Designing a nanobody against a winged helix-turn-helix regulator

The target is a winged helix-turn-helix transcriptional regulator from Hyphomicrobiales, possibly a single domain of the full protein. Its binding site is mostly helical, with some loop residues, and mixes hydrophobic side chains with charged ones.

Target sequence: MPGRSKATTKLRRAQAEPAAPDDVDEAPPAALDMGPLSGLVGYVLRRAQLSVFDDFIKCFAPLGLRPAQFSALVLIDANPGRSQREIAAALGIQRPNFVAMMDQFERRGLARRLRSDTDRRTHALVLTDDGKRLLGEAETVVAVHEARVTARLGAKGRDALLNLLARL

Starting binder, a 119-residue nanobody (VHH): EVQLLESGGGLVQPGGSLRLSCAASGRSISDYVMAWFRQAPGKERELVSEITFRGYTKYADSVKGRFTISRDNSKNTLYLQMNSLKPEDTAVYYCNAEDVSWTSNDQYWGQGTLVTVSS

Backbone model:
């Protein structure tokens, strides 16, 4: 395919990877005029979130953790003995999804569902020693992740951003 | 909410190639971490490859260098180019969309497409 117009070539990068032999998707054009979208908070927030999550997923791949799993491990460790219902509610995770997540944690030996001392019909959640060790590794990884994704903001910029977001 | 439909499976000789497609509807695939999984008879479903929001890819060791995941957001379609196929690649291949968030890892699955590598 011949090159694009002169205005598009300096930013050109192939995004699409090899398609079937009959067609190769062409590289994205130069940056589009986003019009009013760049002035919409919701649009900008979504774009920023996806970029941040891309880095998180890459960094956490060796640990086998997604953002929701990290959130759950953090809360279980900070609140040992709480029920699945309490932790799921605090995180806003639907109960069936949280139960499935706990099944995975138990298969990996990271957490346990014990019968509660105060209500034997419910389970008390705790991390195992392996779960606590993995969480310690994850906390180190998240610190590096946070530093990297906020590097262009600087420390004052990061704090200002968090403060502004909290006011929404 | 997103619906996924795989195609492109079939019978192929060892050393051959196939390209799988996963057409999505209902939601844009750009909102998901997209993946291919496979399940051989008598085995557990395993991750073959995934591609993140910004195009970071990951491959199972058994397919590195032979398989290439890609997506075309304009066609709302995920692809898996499979080259140098081996009998061990025989499996049902599933398209997967994961809605990654701090509070959910909801996953959506296609029905699967059968790939058979046999002489």
């Amino acid at each position: 395919m011949p090159g694009r117009s002169k205005a598009t070539t300096k930013l050109r990068r192939a995004q699409a990877e090899p398609a079937a032999p009959d067609d190769v998707d062409e590289a994205p054009p130069a940056a589009l005029d986003m019009g009013p979208l760049s002035g919409l908070v919701g649009y900008v927030l979504r774009r920023a979130q996806l970029s941040v999550f891309d880095d998180f997923i890459k960094c956490f791949a060796p640990l086998g953790l997604r953002p929701a799993q990290f959130s759950a491990l953090v809360l279980i460790d900070a609140n040992p003995g709480r029920s699945q219902r309490e932790i799921a509610a605090a995180l806003g995770i639907q109960r069936p999804n949280f139960v499935a997540m706990m099944d995975q944690f138990e298969r990996r030996g990271l957490a346990r569902r014990l019968r509660s001392d105060t209500d034997r019909r419910t389970h008390a959640l705790v991390l195992t020693d392996d779960g606590k060790r993995l969480l310690g590794e994850a906390e180190t990884v998240v610190a590096v992740h946070e530093a990297r994704v906020t590097a262009r903001l600087g420390a004052k910029g990061r704090d200002a951003l968090l403060n502004l977001l909290a006011r929404l | 909410e997103v619906q996924l439909l795989e195609s492109g499976g079939g019978l192929v000789q060892p050393g051959g190639s196939l390209r799988l497609s996963c057409a999505a509807s209902g939601r844009s695939i750009s909102d998901y971490v997209m993946a291919w999984f496979r399940q051989a008879p008598g085995k557990e479903r395993e991750l073959v490859s995934e591609i993140t929001f910004r195009g970071y890819t990951k491959y199972a060791d058994s397919v590195k260098g032979r398989f290439t995941i890609s997506r075309d957001n304009s066609k709302n379609t995920l692809y898996l180019q499979m080259n140098s196929l081996k009998p061990e690649d025989t499996a049902v291949y599933y398209c997967n969309a994961e809605d990654v968030s701090w509070t959910s890892n909801d996953q959506y699955w296609g029905q699967g497409t059968l790939v058979t590598v046999s002489s």

Numbering runs sequentially along each chain, without an antibody scheme. All structures and binding outcomes here are computational estimates, and none has been measured.

The nanobody begins with CDR1 near target R46, CDR2 along the helix running from target L50 to K58, and CDR3 around target R66 to S71 and L91 to N97. Substitutions always refer to the binder. Each candidate is compared with the parent sequence, the best design so far, which at first is the starting binder.

1. With R54M, S101I and W102I, the binder is predicted to hold the target far less firmly. In the parent, CDR2's R54 lies against target S51 and D54, while in CDR3 the S101 backbone hydrogen-bonds to target A68 and W102 contacts target F53, F56, P67, F70 and S71. The candidate has no reliable pose. Losing the broad indole is a plausible cause, but the three substitutions cannot be separated.

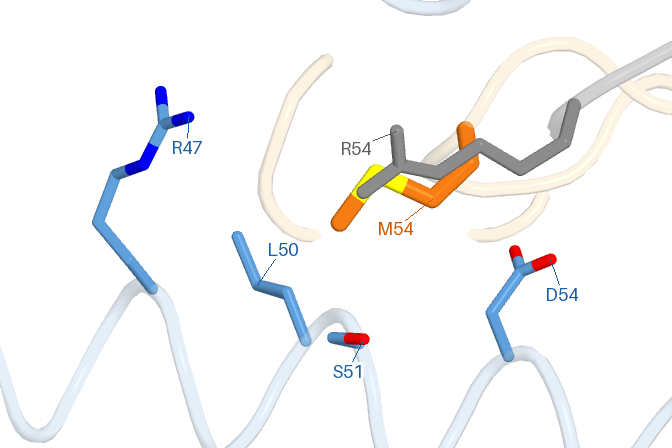
R54M near target L50, S51 and D54, with the old side chain gray, the new one orange and target residues blue. Each close-up shows one of several predicted models, with close polar atoms joined by dashes; the text goes by what most predictions agree on, which may be fewer bonds.

2. I'd call V100W a heavy loser for predicted binding. The parent's valine, in CDR3, nestles against target I57 and P67, whereas the tryptophan variant finds no convincing placement. Both residues are hydrophobic, so the likely problem is too much bulk for the space.

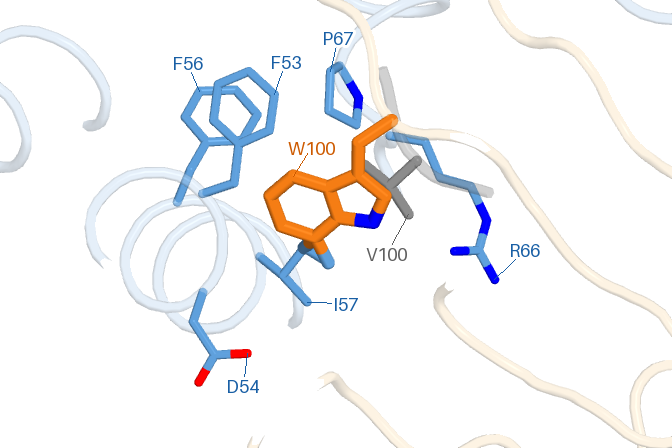
V100W among target F53, F56, I57 and P67.

3. The computed verdict on E98D is strongly detrimental. E98, in CDR3, rests on target R66 and forms a salt bridge with it; with aspartate, the model settles on no dependable pose. The charge is unchanged and the side chain is just one carbon shorter, which suggests that reach matters.

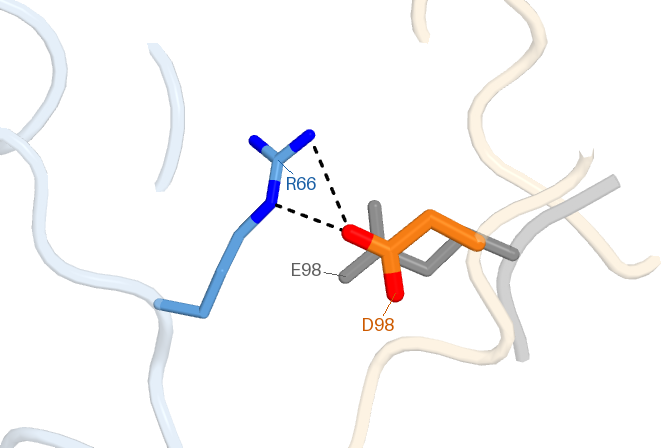
E98D beside target R66.

4. Taken together, F53L, W102L and T103V appear to disfavor binding strongly in the model. In the parent, CDR2's F53 packs against target L50 and F53, W102 also meets target F53, and T103 touches target L91. No trustworthy pose remains. Aliphatic side chains may be poor stand-ins for two aromatic rings, though no single substitution can be blamed.

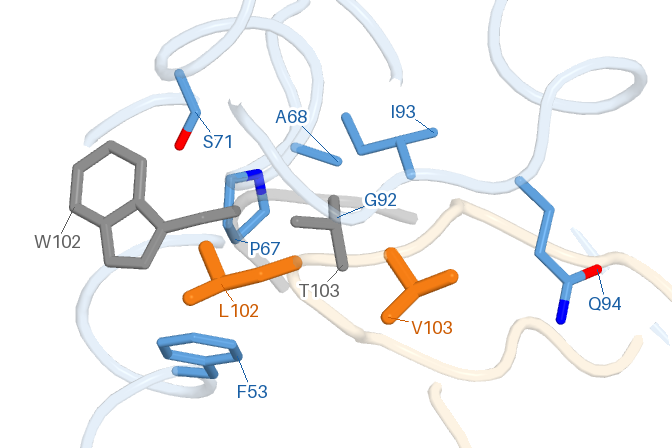
W102L and T103V near target F53, P67, S71 and G92.

5. With F53N, the binder is expected to hold the target less firmly. The pose shifts, and asparagine keeps contact with target L50 but loses both the packing on target F53 and the backbone hydrogen bond to target D54. A small polar amide probably covers this hydrophobic patch poorly.

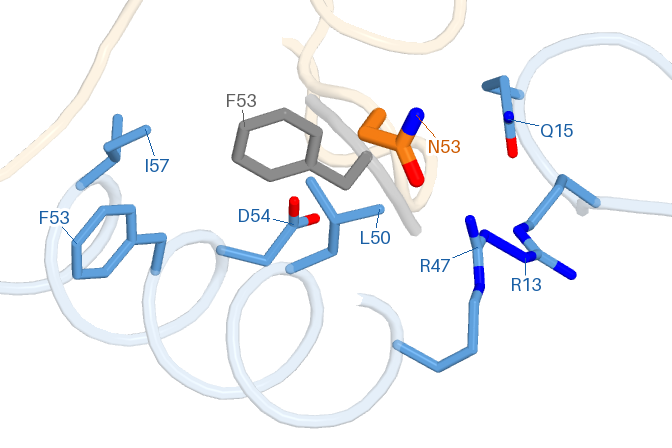
F53N near target L50, F53, D54 and I57.

6. I'd call the combination of R54N, Y56D and T103S a loser for predicted binding. In a shifted pose, N54 adds a hydrogen bond to target D54 but leaves target S51. D56, in CDR2, retains tyrosine's contact with target K58 and adds a salt bridge, while S103 gains a hydrogen bond to the target L91 backbone. However, D56 also brings negative charge close to target D54, which may offset these gains.

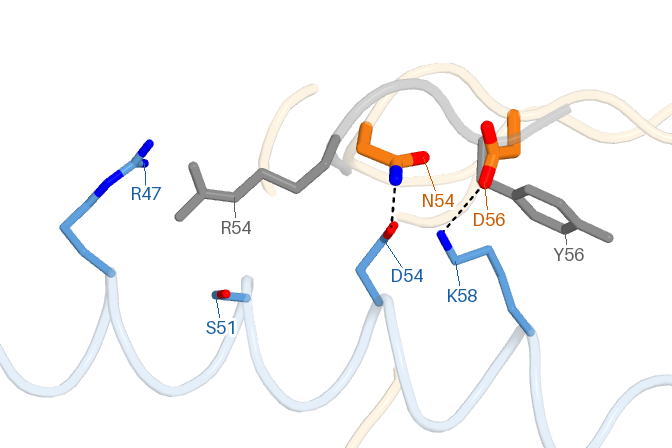
R54N and Y56D near target S51, D54 and K58.

7. For Y56V, the computed verdict is detrimental. The pose moves, yet valine still touches target K58, as tyrosine did, so the contacts alone don't explain the loss. One possibility is that a flat ring covers lysine's long hydrocarbon stem better than a short branched group can.

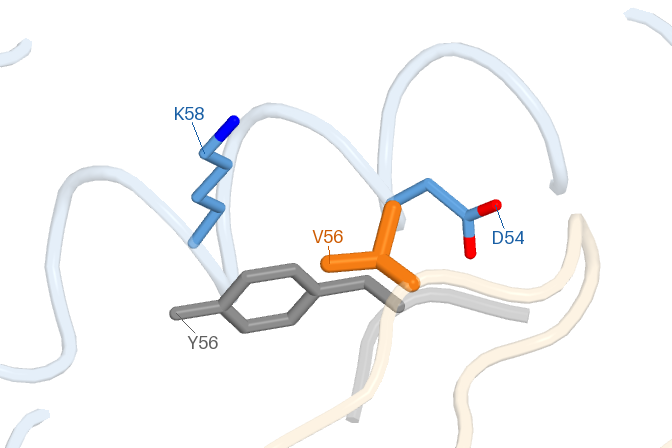
Y56V beside target D54 and K58.

8. As a set, T52I, R54T and N105R appear to disfavor binding in the prediction. The binder repositions, and CDR2's I52 trades threonine's hydrogen bond to target D54 for wider packing on target D54, I57 and K58. T54 adds a hydrogen bond to target D54 but loses target S51. In CDR3, N105 only grazed target A68, whereas R105 presses against target Q69 and R66. Repulsion between the two arginines could contribute.

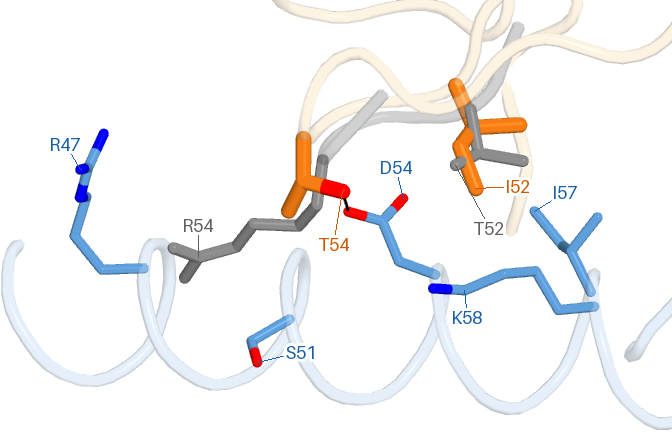
R54T and T52I near target S51, D54, I57 and K58.

9. With Y56L, E98Y and D106L, the binder is predicted to hold the target much less firmly, and no pose is credible. The parent residues supply packing on target K58, the salt bridge to target R66 and, from CDR3's D106, a hydrogen bond to target N97. Candidates 3 and 7 make positions 98 and 56 suspects, without settling the matter.

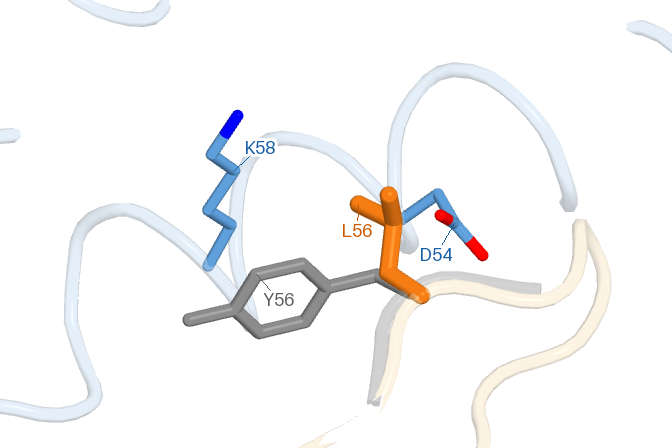
Y56L near target D54 and K58, with the variant overlaid on the parent's pose.

10. I'd call D31Y with S101Y a major loser for predicted binding. CDR1 gives up the carboxylate that pairs with target R46, and a large ring arrives where the S101 backbone bonds to target A68. Lost charge pairing or crowding could be responsible, but the placement is too uncertain to tell.

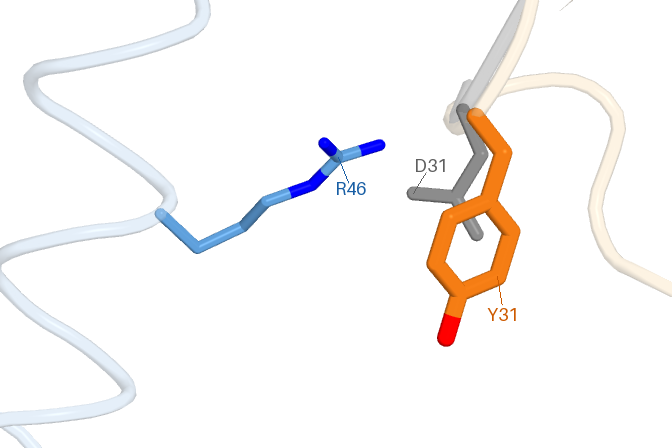
D31Y near target R46, with the variant overlaid on the parent's pose.

11. The computed verdict on Y56W is beneficial. With an adjustment of the pose, tryptophan keeps tyrosine's packing on target K58 and extends to target A61. Alongside the loss with valine, this suggests that the position rewards a broad aromatic surface. Y56W enters the parent sequence.

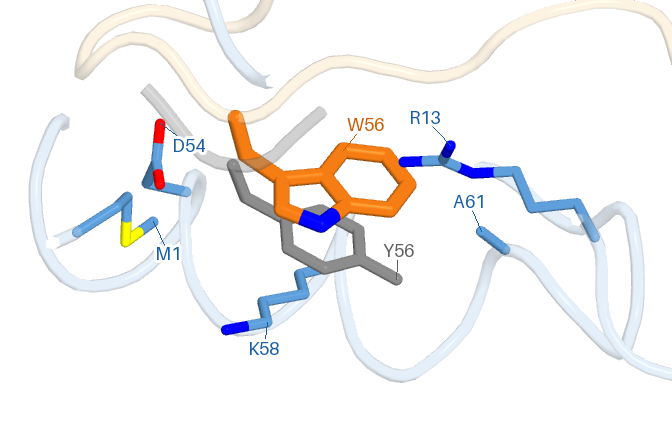
Y56W near target D54, K58 and A61.

12. Taken together, T57E and V100I appear to be binding-neutral in the model. CDR2's T57 only brushed target E17, and glutamate makes no lasting contact. In the altered pose, I100 keeps valine's contacts with target I57 and P67 and adds target F53. Position 100 seems to accept one extra carbon, though it did not accept tryptophan. Neither substitution is kept.

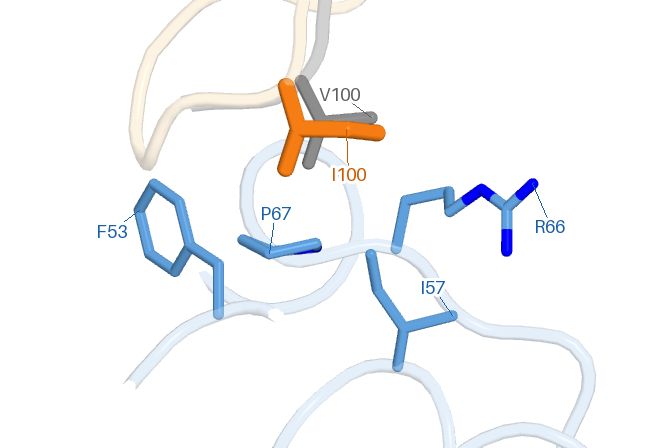
V100I among target F53, I57, R66 and P67.

13. With R54K, the binder is expected to hold the target about as firmly. Lysine preserves the positive charge, the packing on target S51 and D54 and the backbone bond to the latter, and it adds a hydrogen bond to target S51. The pose also shifts, bringing binder R27 near the like-charged target R46, which may cancel any gain. The parent stays unchanged.

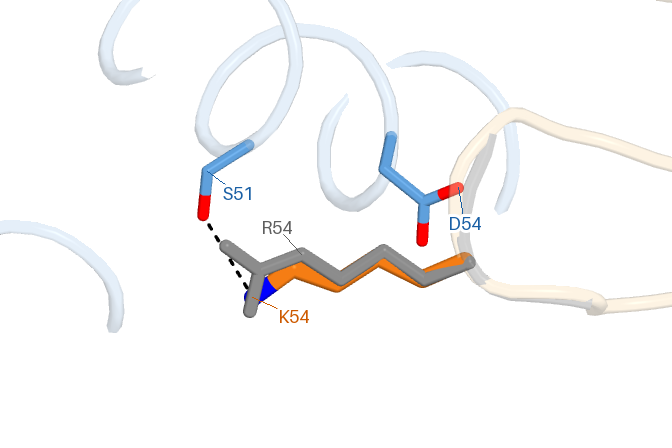
R54K near target S51 and D54, with the parent overlaid on the new pose.

14. I'd call T57L with E98Q a loser for predicted binding. Leucine has no persistent partner, while glutamine turns the salt bridge and packing with target R66 into a hydrogen bond alone. The shifted pose adds contacts through binder W56 and S101, apparently not enough to compensate. Lost charge is the likelier cause, although E98Q is not tested alone.

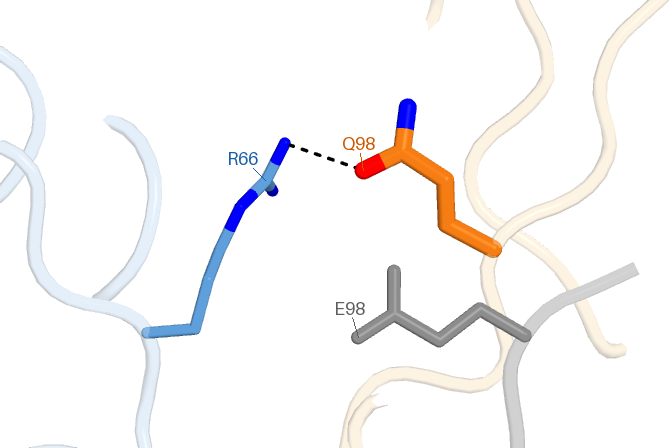
E98Q beside target R66.

15. For F53E, the computed verdict is severely detrimental. In the current parent, phenylalanine packs against target L50, F53 and I57, and its backbone bonds to target D54. The binder moves, and glutamate retains only target L50. A carboxylate probably suits neither the hydrophobic patch nor the acidic neighbor, which would explain a larger loss than with asparagine.

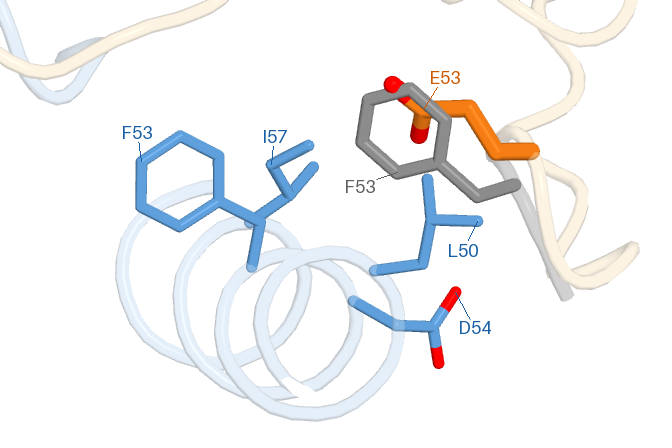
F53E near target L50, F53, D54 and I57.

16. Taken as a pair, F53Y and R54K appear to favor binding in the prediction. In the new pose, tyrosine keeps target L50 and the backbone bond to target D54, and packs against that aspartate in place of target F53 and I57. K54 again hydrogen-bonds to target S51. Since R54K alone was neutral, the gain points to tyrosine, alone or in concert with lysine, though the contacts offer no clear reason. Both substitutions join the parent.

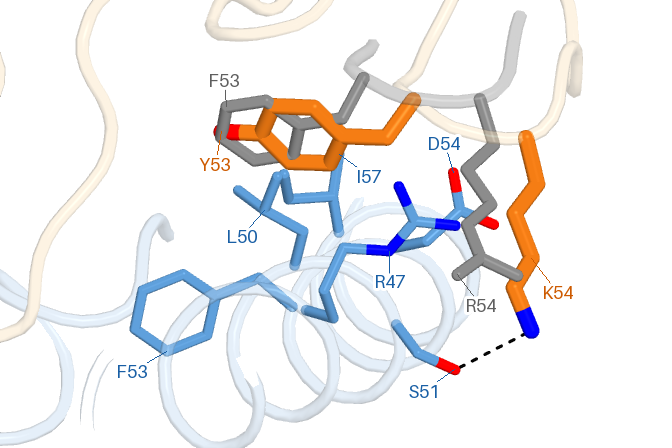
F53Y and R54K near target L50, S51, F53, D54 and I57.

17. With S28T, Y32L and K58R, the binder is predicted to hold the target more firmly. Positions 28 and 32, in CDR1, have no steady contact before or after. In CDR2, lysine only skimmed target A61, whereas arginine packs against it, despite approaching the positive target R66. As the pose shifts, binder D31 gains packing on target R46 and L50, and binder Y53 on target I57. The benefit may be partly indirect and cannot be assigned to one substitution. All three are carried forward.

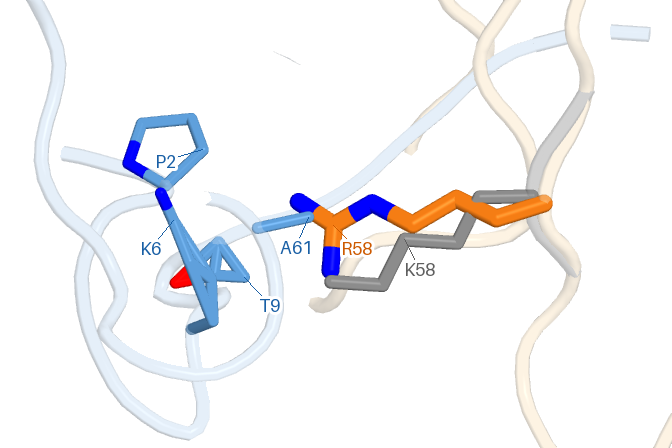
K58R near target A61, with the parent overlaid on the new pose.

18. I'd call D31Y with S101F a loser for predicted binding. The pose changes, and Y31 keeps target L50 but loses aspartate's salt bridge and packing with target R46. F101 meets target F53, but serine's backbone bond to target A68 disappears. As in candidate 10, both positions change together, so either loss may matter. The parent is retained.

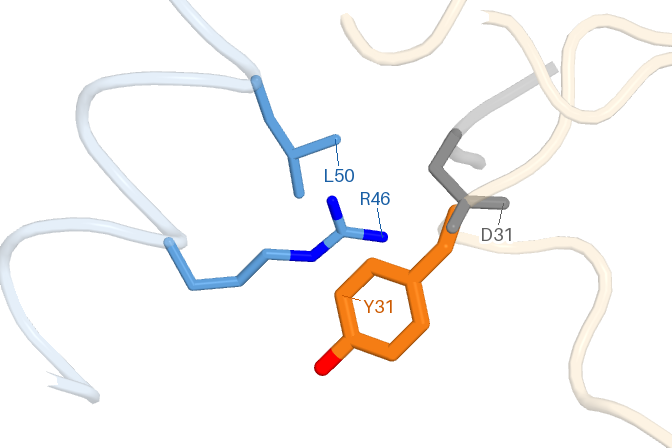
D31Y near target R46 and L50.

The best design overall is candidate 17, which carries S28T, Y32L, F53Y, R54K, Y56W and K58R. It is predicted to bind far better than the starting nanobody, and its interface is modelled with confidence.

Final sequence: EVQLLESGGGLVQPGGSLRLSCAASGRTISDLVMAWFRQAPGKERELVSEITYKGWTRYADSVKGRFTISRDNSKNTLYLQMNSLKPEDTAVYYCNAEDVSWTSNDQYWGQGTLVTVSS

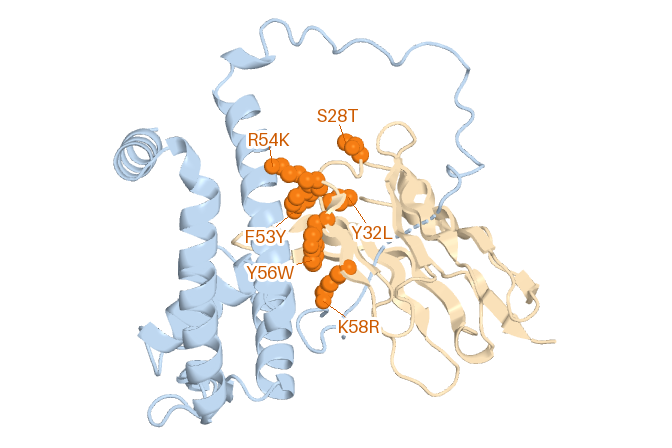
The final complex, with the target pale blue, the binder pale orange and side chains that differ from the start as orange spheres.

For this target, the predictions favor a hydrophobic center flanked by charge pairs. Binder position 53 wants an aromatic ring over target L50, F53 and I57, with tyrosine in the best design. Position 56 prefers tryptophan across target K58 and A61, and position 100 suits a modest branched residue, valine or isoleucine, against target I57 and P67. W102, on target F53, F56 and P67, looks worth keeping, although it is only ever replaced alongside other residues.

Around that center, the predictions favor glutamate at binder position 98, where both length and charge seem to count, joining binder E50 in pairing with target R66. Lysine or arginine serves at position 54, beside target S51 and D54. With less certainty, they favor aspartate at 31 for target R46, threonine at 52 for target D54, serine at 101 for the backbone bond to target A68, and arginine at 58 against target A61.

The choices to avoid, on these predictions, are small polar or acidic residues at binder position 53, a smaller side chain at 56, a bulky ring at 100, a shortened or neutralized acid at 98, and aromatic rings at 31 and 101 together.